# Side-chain requirements of an antibody Fv against the S23 ribosomal protein

The target is the S23 ribosomal protein from Prevotellaceae, or possibly one domain of it.

Target sequence: MNSKDYTFCFESIIAWQKAHAFVLLVYQITKLFPDEERFGLTSQFRRAAVSIEANIAEGYKKVGRQDKLRFMNIAQGSLEECRDYIILSRDLNYINRDQFHLLYDSITEASKLLNAYCNGIINNRALEQKI

Starting heavy chain (HC) and light chain (LC), each numbered sequentially: VH: EVQLVQSGAEVKKPGESLKISCKGSGYTSDYYSTGWVRQMPGKGLEWMGIIYVHDNDIRYSPSFQGQVTISADKSITTAYLQWSSLKASDTAMYYCARRPLLTRERNSLLWGQGTLVTVSS VL: DIVMTQTPLSSPVTLGQPASISCRSSQSLVDETGYYSLSWLQQRPGQPPRLLIYEGSNRKSGVPDRFSGSGAGTDFTLKISRVEAEDVGVYYCMQEKQHPHTFGGGTKVEIK

In silico complex, binder last:
């Protein structure tokens, strides 16, 4: 039943799994940000991170290729917004080198898998196979 | 409170294998590193290598690459240092050192009590 | 590899007097996030090393304030303002900027 069980739930989408891992890491690291950022960078960073995985999940249920790609493009935008926040967090000295690399490696992996998922949709392969 | 406990002292003969351990307790995150450090009798500290446990990334000092194997079992928060064939020159004290990456004490570096390895005929 | 050069090799000190230990690295220890990846360790006789100072100048929680770290770039100093009997041991600087991590050769502090 490989074709019928290919993507029966957005949790099986590898790009979503990598985005979700990144979101969890963002929440862990931003807990250590100054309390003054609670409604500032902490909130903004978390919102953007959640948007990545939420848009992947929402696109999963869209019927047309163009609709799916519209949501993936929104996810890609939120991903780049998060990349900006990682750099900003470093330059504000809110994260050290190890934490910067944890975030950067995680977001880079999520970006790679999201791009691959998009390419699969463009080529009509992801809807029929395992991505 | 995080604590590191190393396996006990070892007396071995040349050519024997050995695996020593470094177990953490009180740990609440998968995001940590464990390094291994050798101290030969009467000598200073030598960094042997490190494992980043969350993604199993292992880096060796060039002096120890191929001489030892570093590994971990994150389910029991334990890191290992292993020789396939001990030499007399491996006689030393071996320390593990752990750095949690995401705790409130993110710049903490905890040291185990050491494992004395004696290799003689 | 980053070479860490420590001086002096031995520092005999009268109780209550200051001690100063120098560490020089073969290249700058500032990393891409702006932190100095330089730590100071103390090893008392018969004991494992313990962390005293991280990131060049920050005292680890529980370390007495008579210990202070300073310096930047390639030159770092550990000072003990008034040496006590419990401060006897060997002190190491350690860099974590790049693999392999490397140590200075150690400075033995002893009471004369």

Every structure and binding effect described here is a computational prediction rather than a measurement.

## CDR-H1 and the light-chain loops

After mutation of HC Tyr31 to Val and LC Gln98 to Trp, the predicted affinity for the target is lower. The pair shrinks a side chain in CDR-H1 and enlarges one in CDR-L3. Neither this variant nor the starting design can be placed reliably on the target, so contacts cannot explain the decline. The starting design remains the incumbent, the best design so far.

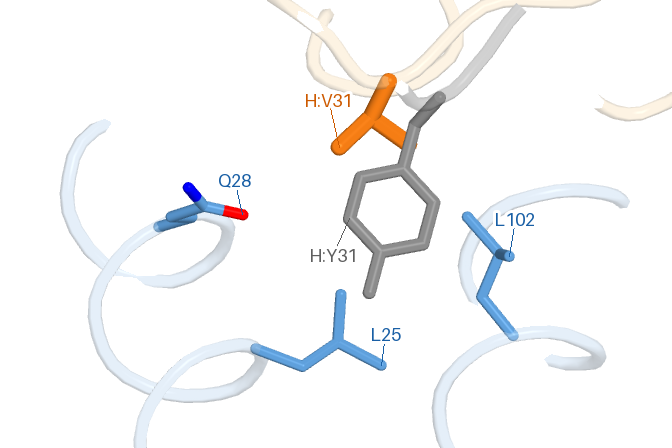
HC Tyr31 to Val, with the old side chain gray, the new one orange, and target Leu25, Gln28 and Leu102 blue. Each close-up shows one of several predicted models, with close polar atoms joined by dashes; a bond that most other predictions lack is treated as absent in the text.

The variant carrying LC Thr33 to Phe is predicted to bind more tightly than the incumbent. A defined pose emerges, in which this CDR-L1 ring rests against target Arg90, Asn96, Arg97 and Phe100. Phenylalanine probably covers the target's aromatic ring and long arginine side chains better than the small, polar threonine can. This variant becomes the incumbent.

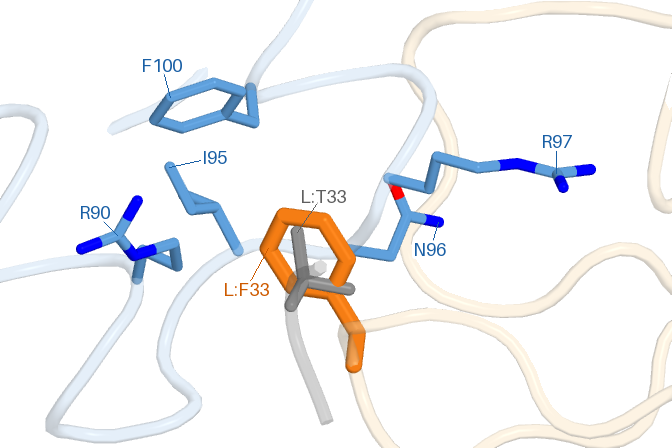
LC Thr33 to Phe, with target Arg90, Ile95, Asn96, Arg97 and Phe100.

## Around the center of CDR-H3

With HC Thr103 to Leu, the binder's modelled hold on the target loosens sharply. The threonine makes a backbone hydrogen bond to target Asn96, whereas the leucine variant has no dependable pose. Leucine offers the same backbone groups, so the cause may be its greater bulk or an altered loop shape. Threonine is retained.

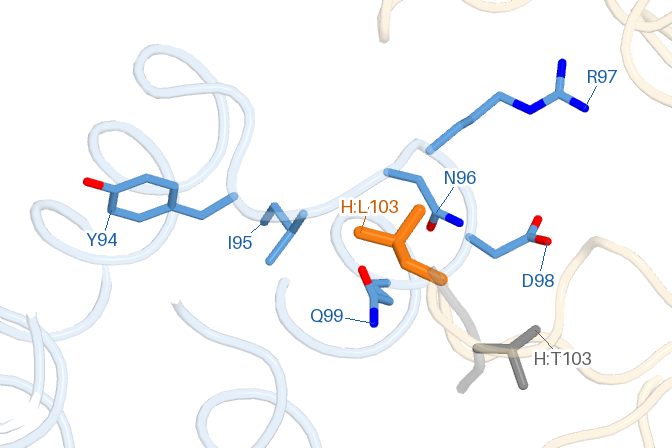
HC Thr103 to Leu, laid onto the earlier design's pose beside target Tyr94 through Gln99.

Mutating HC Leu102 to Ile together with LC Tyr36 to Asn is computed to favor binding. Isoleucine preserves the packing against target Gln28 and Ile29 and also reaches target Leu102, so a differently branched hydrophobe appears to suit the surface between these helices. A backbone hydrogen bond to target Gln99 passes from this position to HC Leu101, and HC Arg104 gains a hydrogen bond to the backbone of target Lys31.

In exchange, HC Thr103 and HC Arg104 give up backbone hydrogen bonds to target Asn96, and HC Arg106 loses its salt bridge with target Asp98. LC position 36 makes no persistent contact before or after, but it could act indirectly, so neither mutation can take sole credit. Both are carried forward.

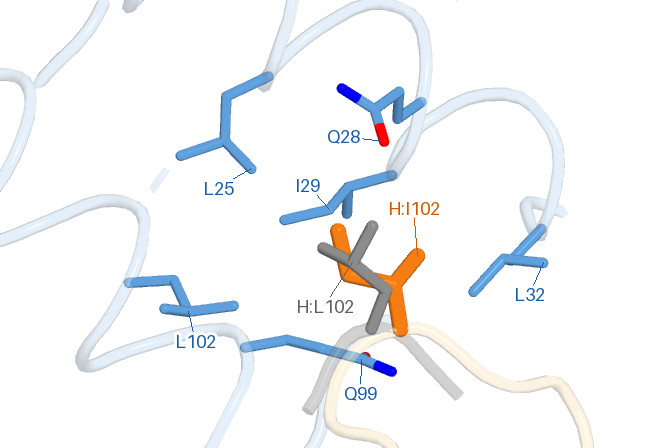
HC Leu102 to Ile, with target Leu25, Gln28, Ile29, Leu32, Gln99 and Leu102.

After mutation of HC Leu101 to Trp, the expected affinity is much lower. Leucine lies against target Asp98 and Leu102 while its backbone bonds to target Gln99. With tryptophan the complex cannot be modelled with confidence, perhaps because the indole does not fit where the loop runs so close to the helix. The incumbent stands.

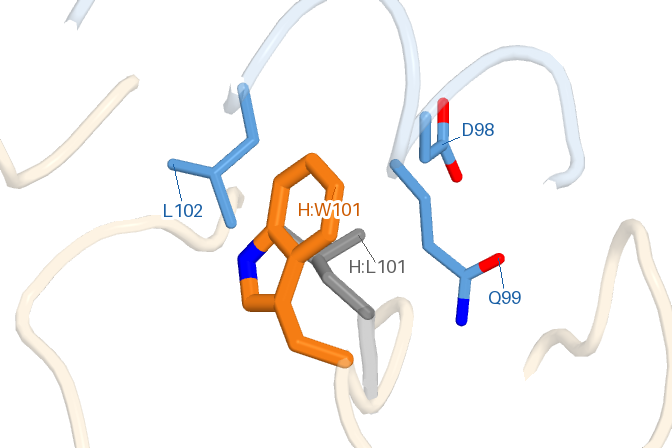
HC Leu101 to Trp, with target Asp98, Gln99 and Leu102.

The variant combining HC Leu101 to Val with HC Thr103 to Ala is predicted to bind far more loosely than the incumbent. Both original residues form backbone hydrogen bonds to target Gln99, and no reliable pose survives their replacement. Shorter side chains may leave this segment poorly supported, although the two effects cannot be separated. Neither mutation is kept.

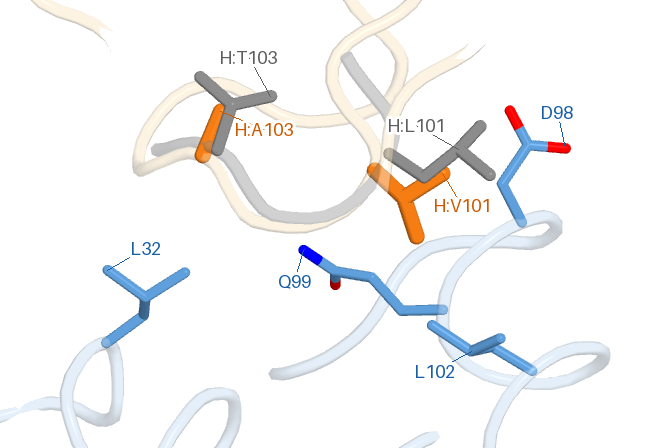
HC Leu101 to Val and HC Thr103 to Ala, with target Leu32, Asp98, Gln99 and Leu102.

With HC Leu101 to Asn, the computed hold on the target weakens greatly, and the variant is set aside. The packing on target Asp98 and Leu102 gives way to an uncertain placement. Asparagine is close to leucine in size but polar. Taken with the tryptophan result, this suggests that the position needs both moderate size and a nonpolar surface.

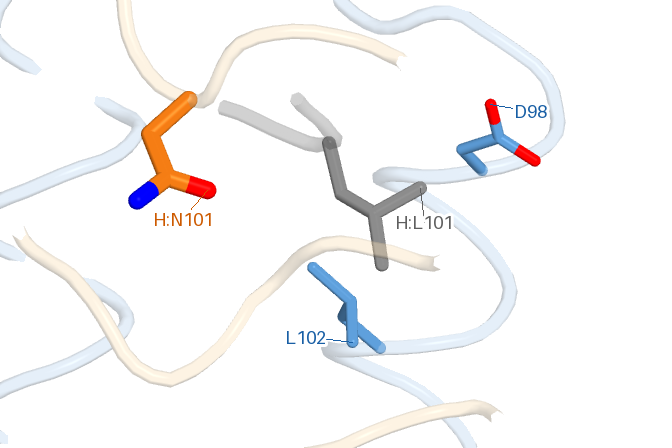
HC Leu101 to Asn, laid onto the earlier design's pose beside target Asp98 and Leu102.

## The flanks of CDR-H3 and the CDR1 loops

Changing HC Arg104 to Glu is predicted to be unfavorable. Arginine hydrogen-bonds to the backbone of target Lys31 and leans on target Leu32. Glutamate only grazes that leucine, and elsewhere LC Glu32 loses its packing against target Arg97. Target Lys31 and Leu32 lie at the C-terminal end of a helix, where exposed carbonyls plausibly prefer a positive hydrogen-bond donor to a carboxylate. Arginine stays.

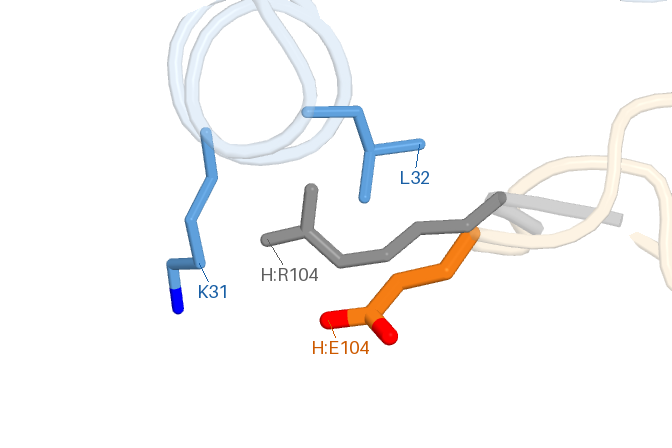
HC Arg104 to Glu, with target Lys31 and Leu32.

After mutation of HC Tyr31 to Ile and LC Asp31 to Glu, the modelled affinity falls steeply. The tyrosine spans target Leu25 and Leu102, while isoleucine reaches only the latter. The longer glutamate keeps the aspartate's packing on target Arg97, adds a salt bridge to it and hydrogen-bonds to target His101.

Nearby, LC Phe33 gains contact with target Tyr104, and LC Tyr35 and LC Ser37 with target Arg97. However, LC Glu32 releases target Arg97 and His101, and HC Ile102 parts from target Leu102. The lost hydrophobic packing may outweigh the light-chain gains, but the contacts do not settle the cause. The incumbent is unchanged.

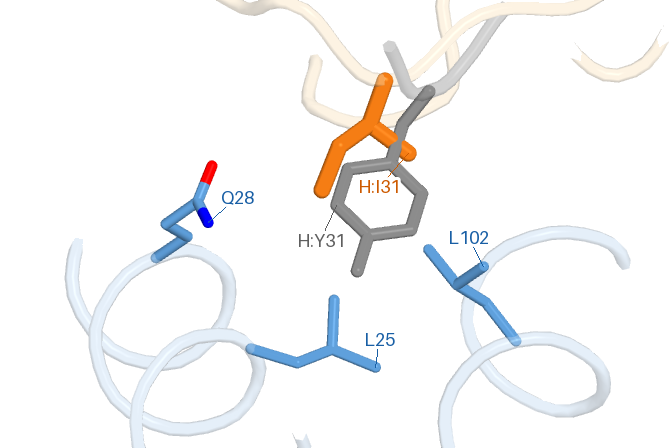
HC Tyr31 to Ile, with target Leu25, Gln28 and Leu102.

The variant with HC Arg104 to Val is expected to bind much more weakly than the incumbent and is not retained. Where arginine engages target Lys31 and Leu32, valine yields no trustworthy pose. Like glutamate, it lacks arginine's reach and its side-chain hydrogen-bond donors, which may explain why both replacements fare poorly.

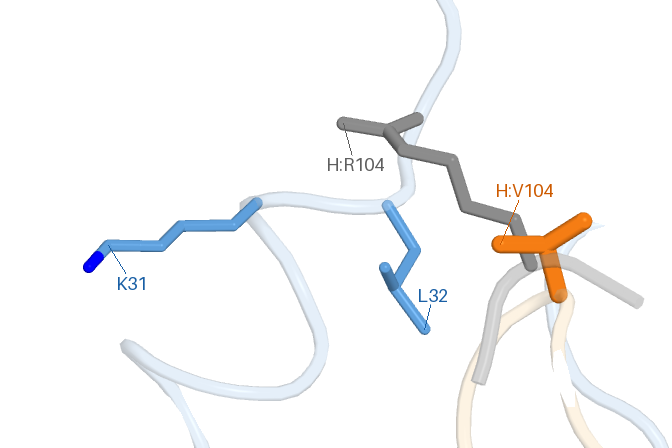
HC Arg104 to Val, laid onto the earlier design's pose beside target Lys31 and Leu32.

With HC Arg99 to Asn and LC Asp31 to Ser, the predicted hold slackens severely. In the incumbent, HC Arg99 only brushes target Asp98, and LC Asp31 sits against target Arg97. The variant has no settled position. Each mutation removes a charge near an opposite charge on the target, which could matter more than these modest contacts suggest, though either might be responsible. Both are dropped.

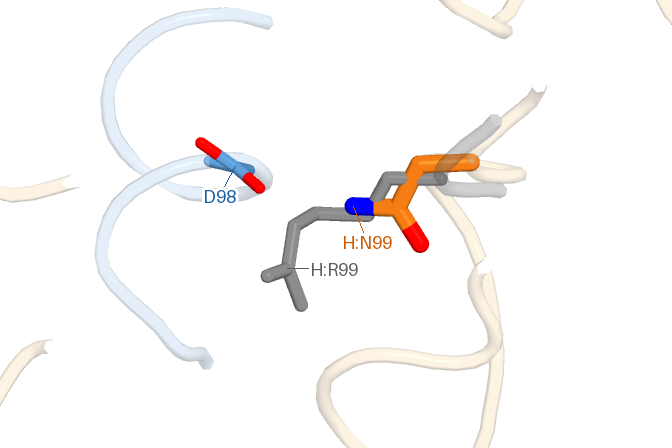
HC Arg99 to Asn, with target Asp98.

The mutation HC Tyr31 to Met is computed to be strongly unfavorable. The ring that covers target Leu25 and Leu102 is replaced by a flexible chain, and the pose becomes uncertain. Unlike the valine and isoleucine variants, this one isolates the position. It suggests that hydrophobicity alone cannot substitute for tyrosine's flat ring or its hydroxyl. Tyrosine is kept.

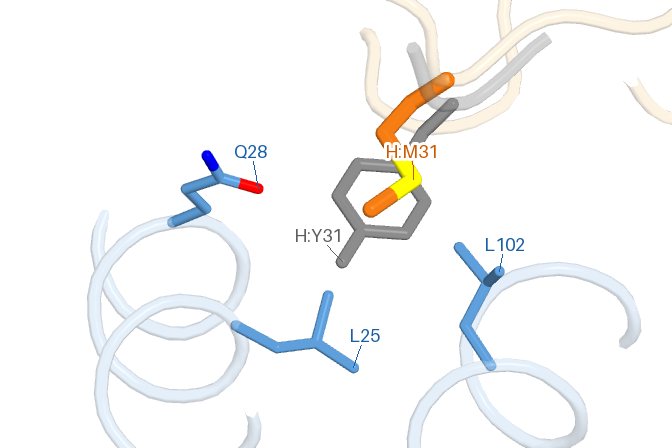
HC Tyr31 to Met, with target Leu25, Gln28 and Leu102.

## The light chain around target Arg97

After mutation of LC Ser37 to Phe and LC Glu96 to Asp, the predicted affinity is much higher. In CDR-L1, serine scarcely reaches target Arg97, whereas phenylalanine packs against both it and target His101. In CDR-L3, aspartate forms a salt bridge with target Arg97 in place of the glutamate's backbone hydrogen bond. An aromatic face and a carboxylate are complementary partners for arginine's flat, charged group, which may explain the joint benefit.

The pose also shifts. HC Ile102 meets target Leu32, and HC Glu105 gains a backbone hydrogen bond to target Asn96. The predicted improvement comes even though HC Arg99 approaches the like-charged target Arg97, HC Tyr31 and HC His54 leave target Leu102, and HC Leu101 leaves target Asp98. Both mutations enter the incumbent.

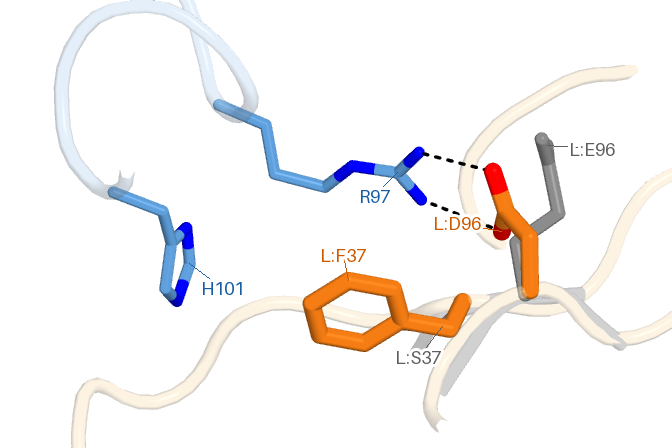
LC Ser37 to Phe and LC Glu96 to Asp, with the old binder laid onto the new pose beside target Arg97 and His101.

The variant pairing LC Tyr35 to Asp with LC Glu55 to Trp is modelled as a far looser binder than the incumbent. The tyrosine contacts target Arg90, Arg97, Phe100 and His101, and the CDR-L2 glutamate lies against target Arg97. Neither replacement maintains any contact, although aspartate's charge and tryptophan's ring might each seem suited to arginine.

The binder moves, regaining the packing of HC Tyr31 and HC His54 on target Leu102 and of HC Leu101 on target Asp98, and drawing HC Arg99 away from target Arg97. It loses the hydrogen bonds from HC Glu105 to target Asn96 and from HC Arg106 to target Ile95. The restored heavy-chain packing apparently cannot offset the losses, and the pair is discarded.

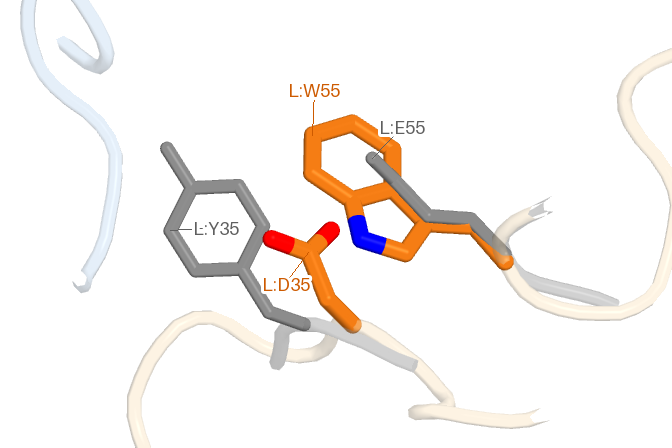
LC Tyr35 to Asp and LC Glu55 to Trp, with the old binder laid onto the new pose.

## The interface as a whole

The best design combines HC Leu102 to Ile with four LC mutations: Thr33 to Phe, Tyr36 to Asn, Ser37 to Phe and Glu96 to Asp. It is predicted to bind far better than the starting design, and its interface is modelled with confidence.

Final sequences: VH: EVQLVQSGAEVKKPGESLKISCKGSGYTSDYYSTGWVRQMPGKGLEWMGIIYVHDNDIRYSPSFQGQVTISADKSITTAYLQWSSLKASDTAMYYCARRPLITRERNSLLWGQGTLVTVSS VL: DIVMTQTPLSSPVTLGQPASISCRSSQSLVDEFGYNFLSWLQQRPGQPPRLLIYEGSNRKSGVPDRFSGSGAGTDFTLKISRVEAEDVGVYYCMQDKQHPHTFGGGTKVEIK

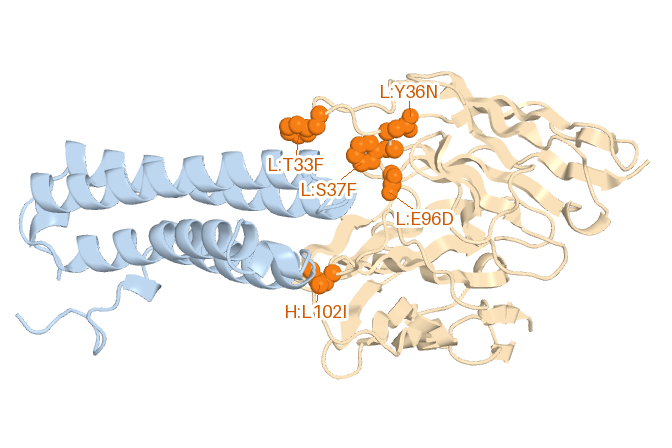
The final complex, with the target pale blue, the binder pale orange, and side chains that differ from the start as orange spheres.

On the light chain, the predictions favor aromatic and acidic side chains along the helix that begins at target Arg97. LC Phe33 covers target Phe100 and Tyr104, while LC Tyr35 and LC Phe37 lie against target Arg97 and His101. LC Asp96 pairs with that arginine, LC Glu55 flanks it, and LC Asp31 hydrogen-bonds to the histidine. Of these positions, only LC 33 is tested alone.

On the heavy chain, they favor medium-sized aliphatic residues at 101 and 102, facing target Leu102 and Leu32 respectively, and threonine at 103, with backbone hydrogen bonds from HC 101 and HC 103 to target Gln99. They also favor HC Tyr31 against target Leu25 and Gln28, and a long, positive donor, HC Arg104, at the backbone of target Leu32.

The predictions argue against very bulky or polar residues at HC 101, leucine at HC 103, acidic or short side chains at HC 104, and nonaromatic replacements at HC 31. They likewise discourage giving up LC Tyr35 and LC Glu55 together, or removing the charges of both HC Arg99 and LC Asp31.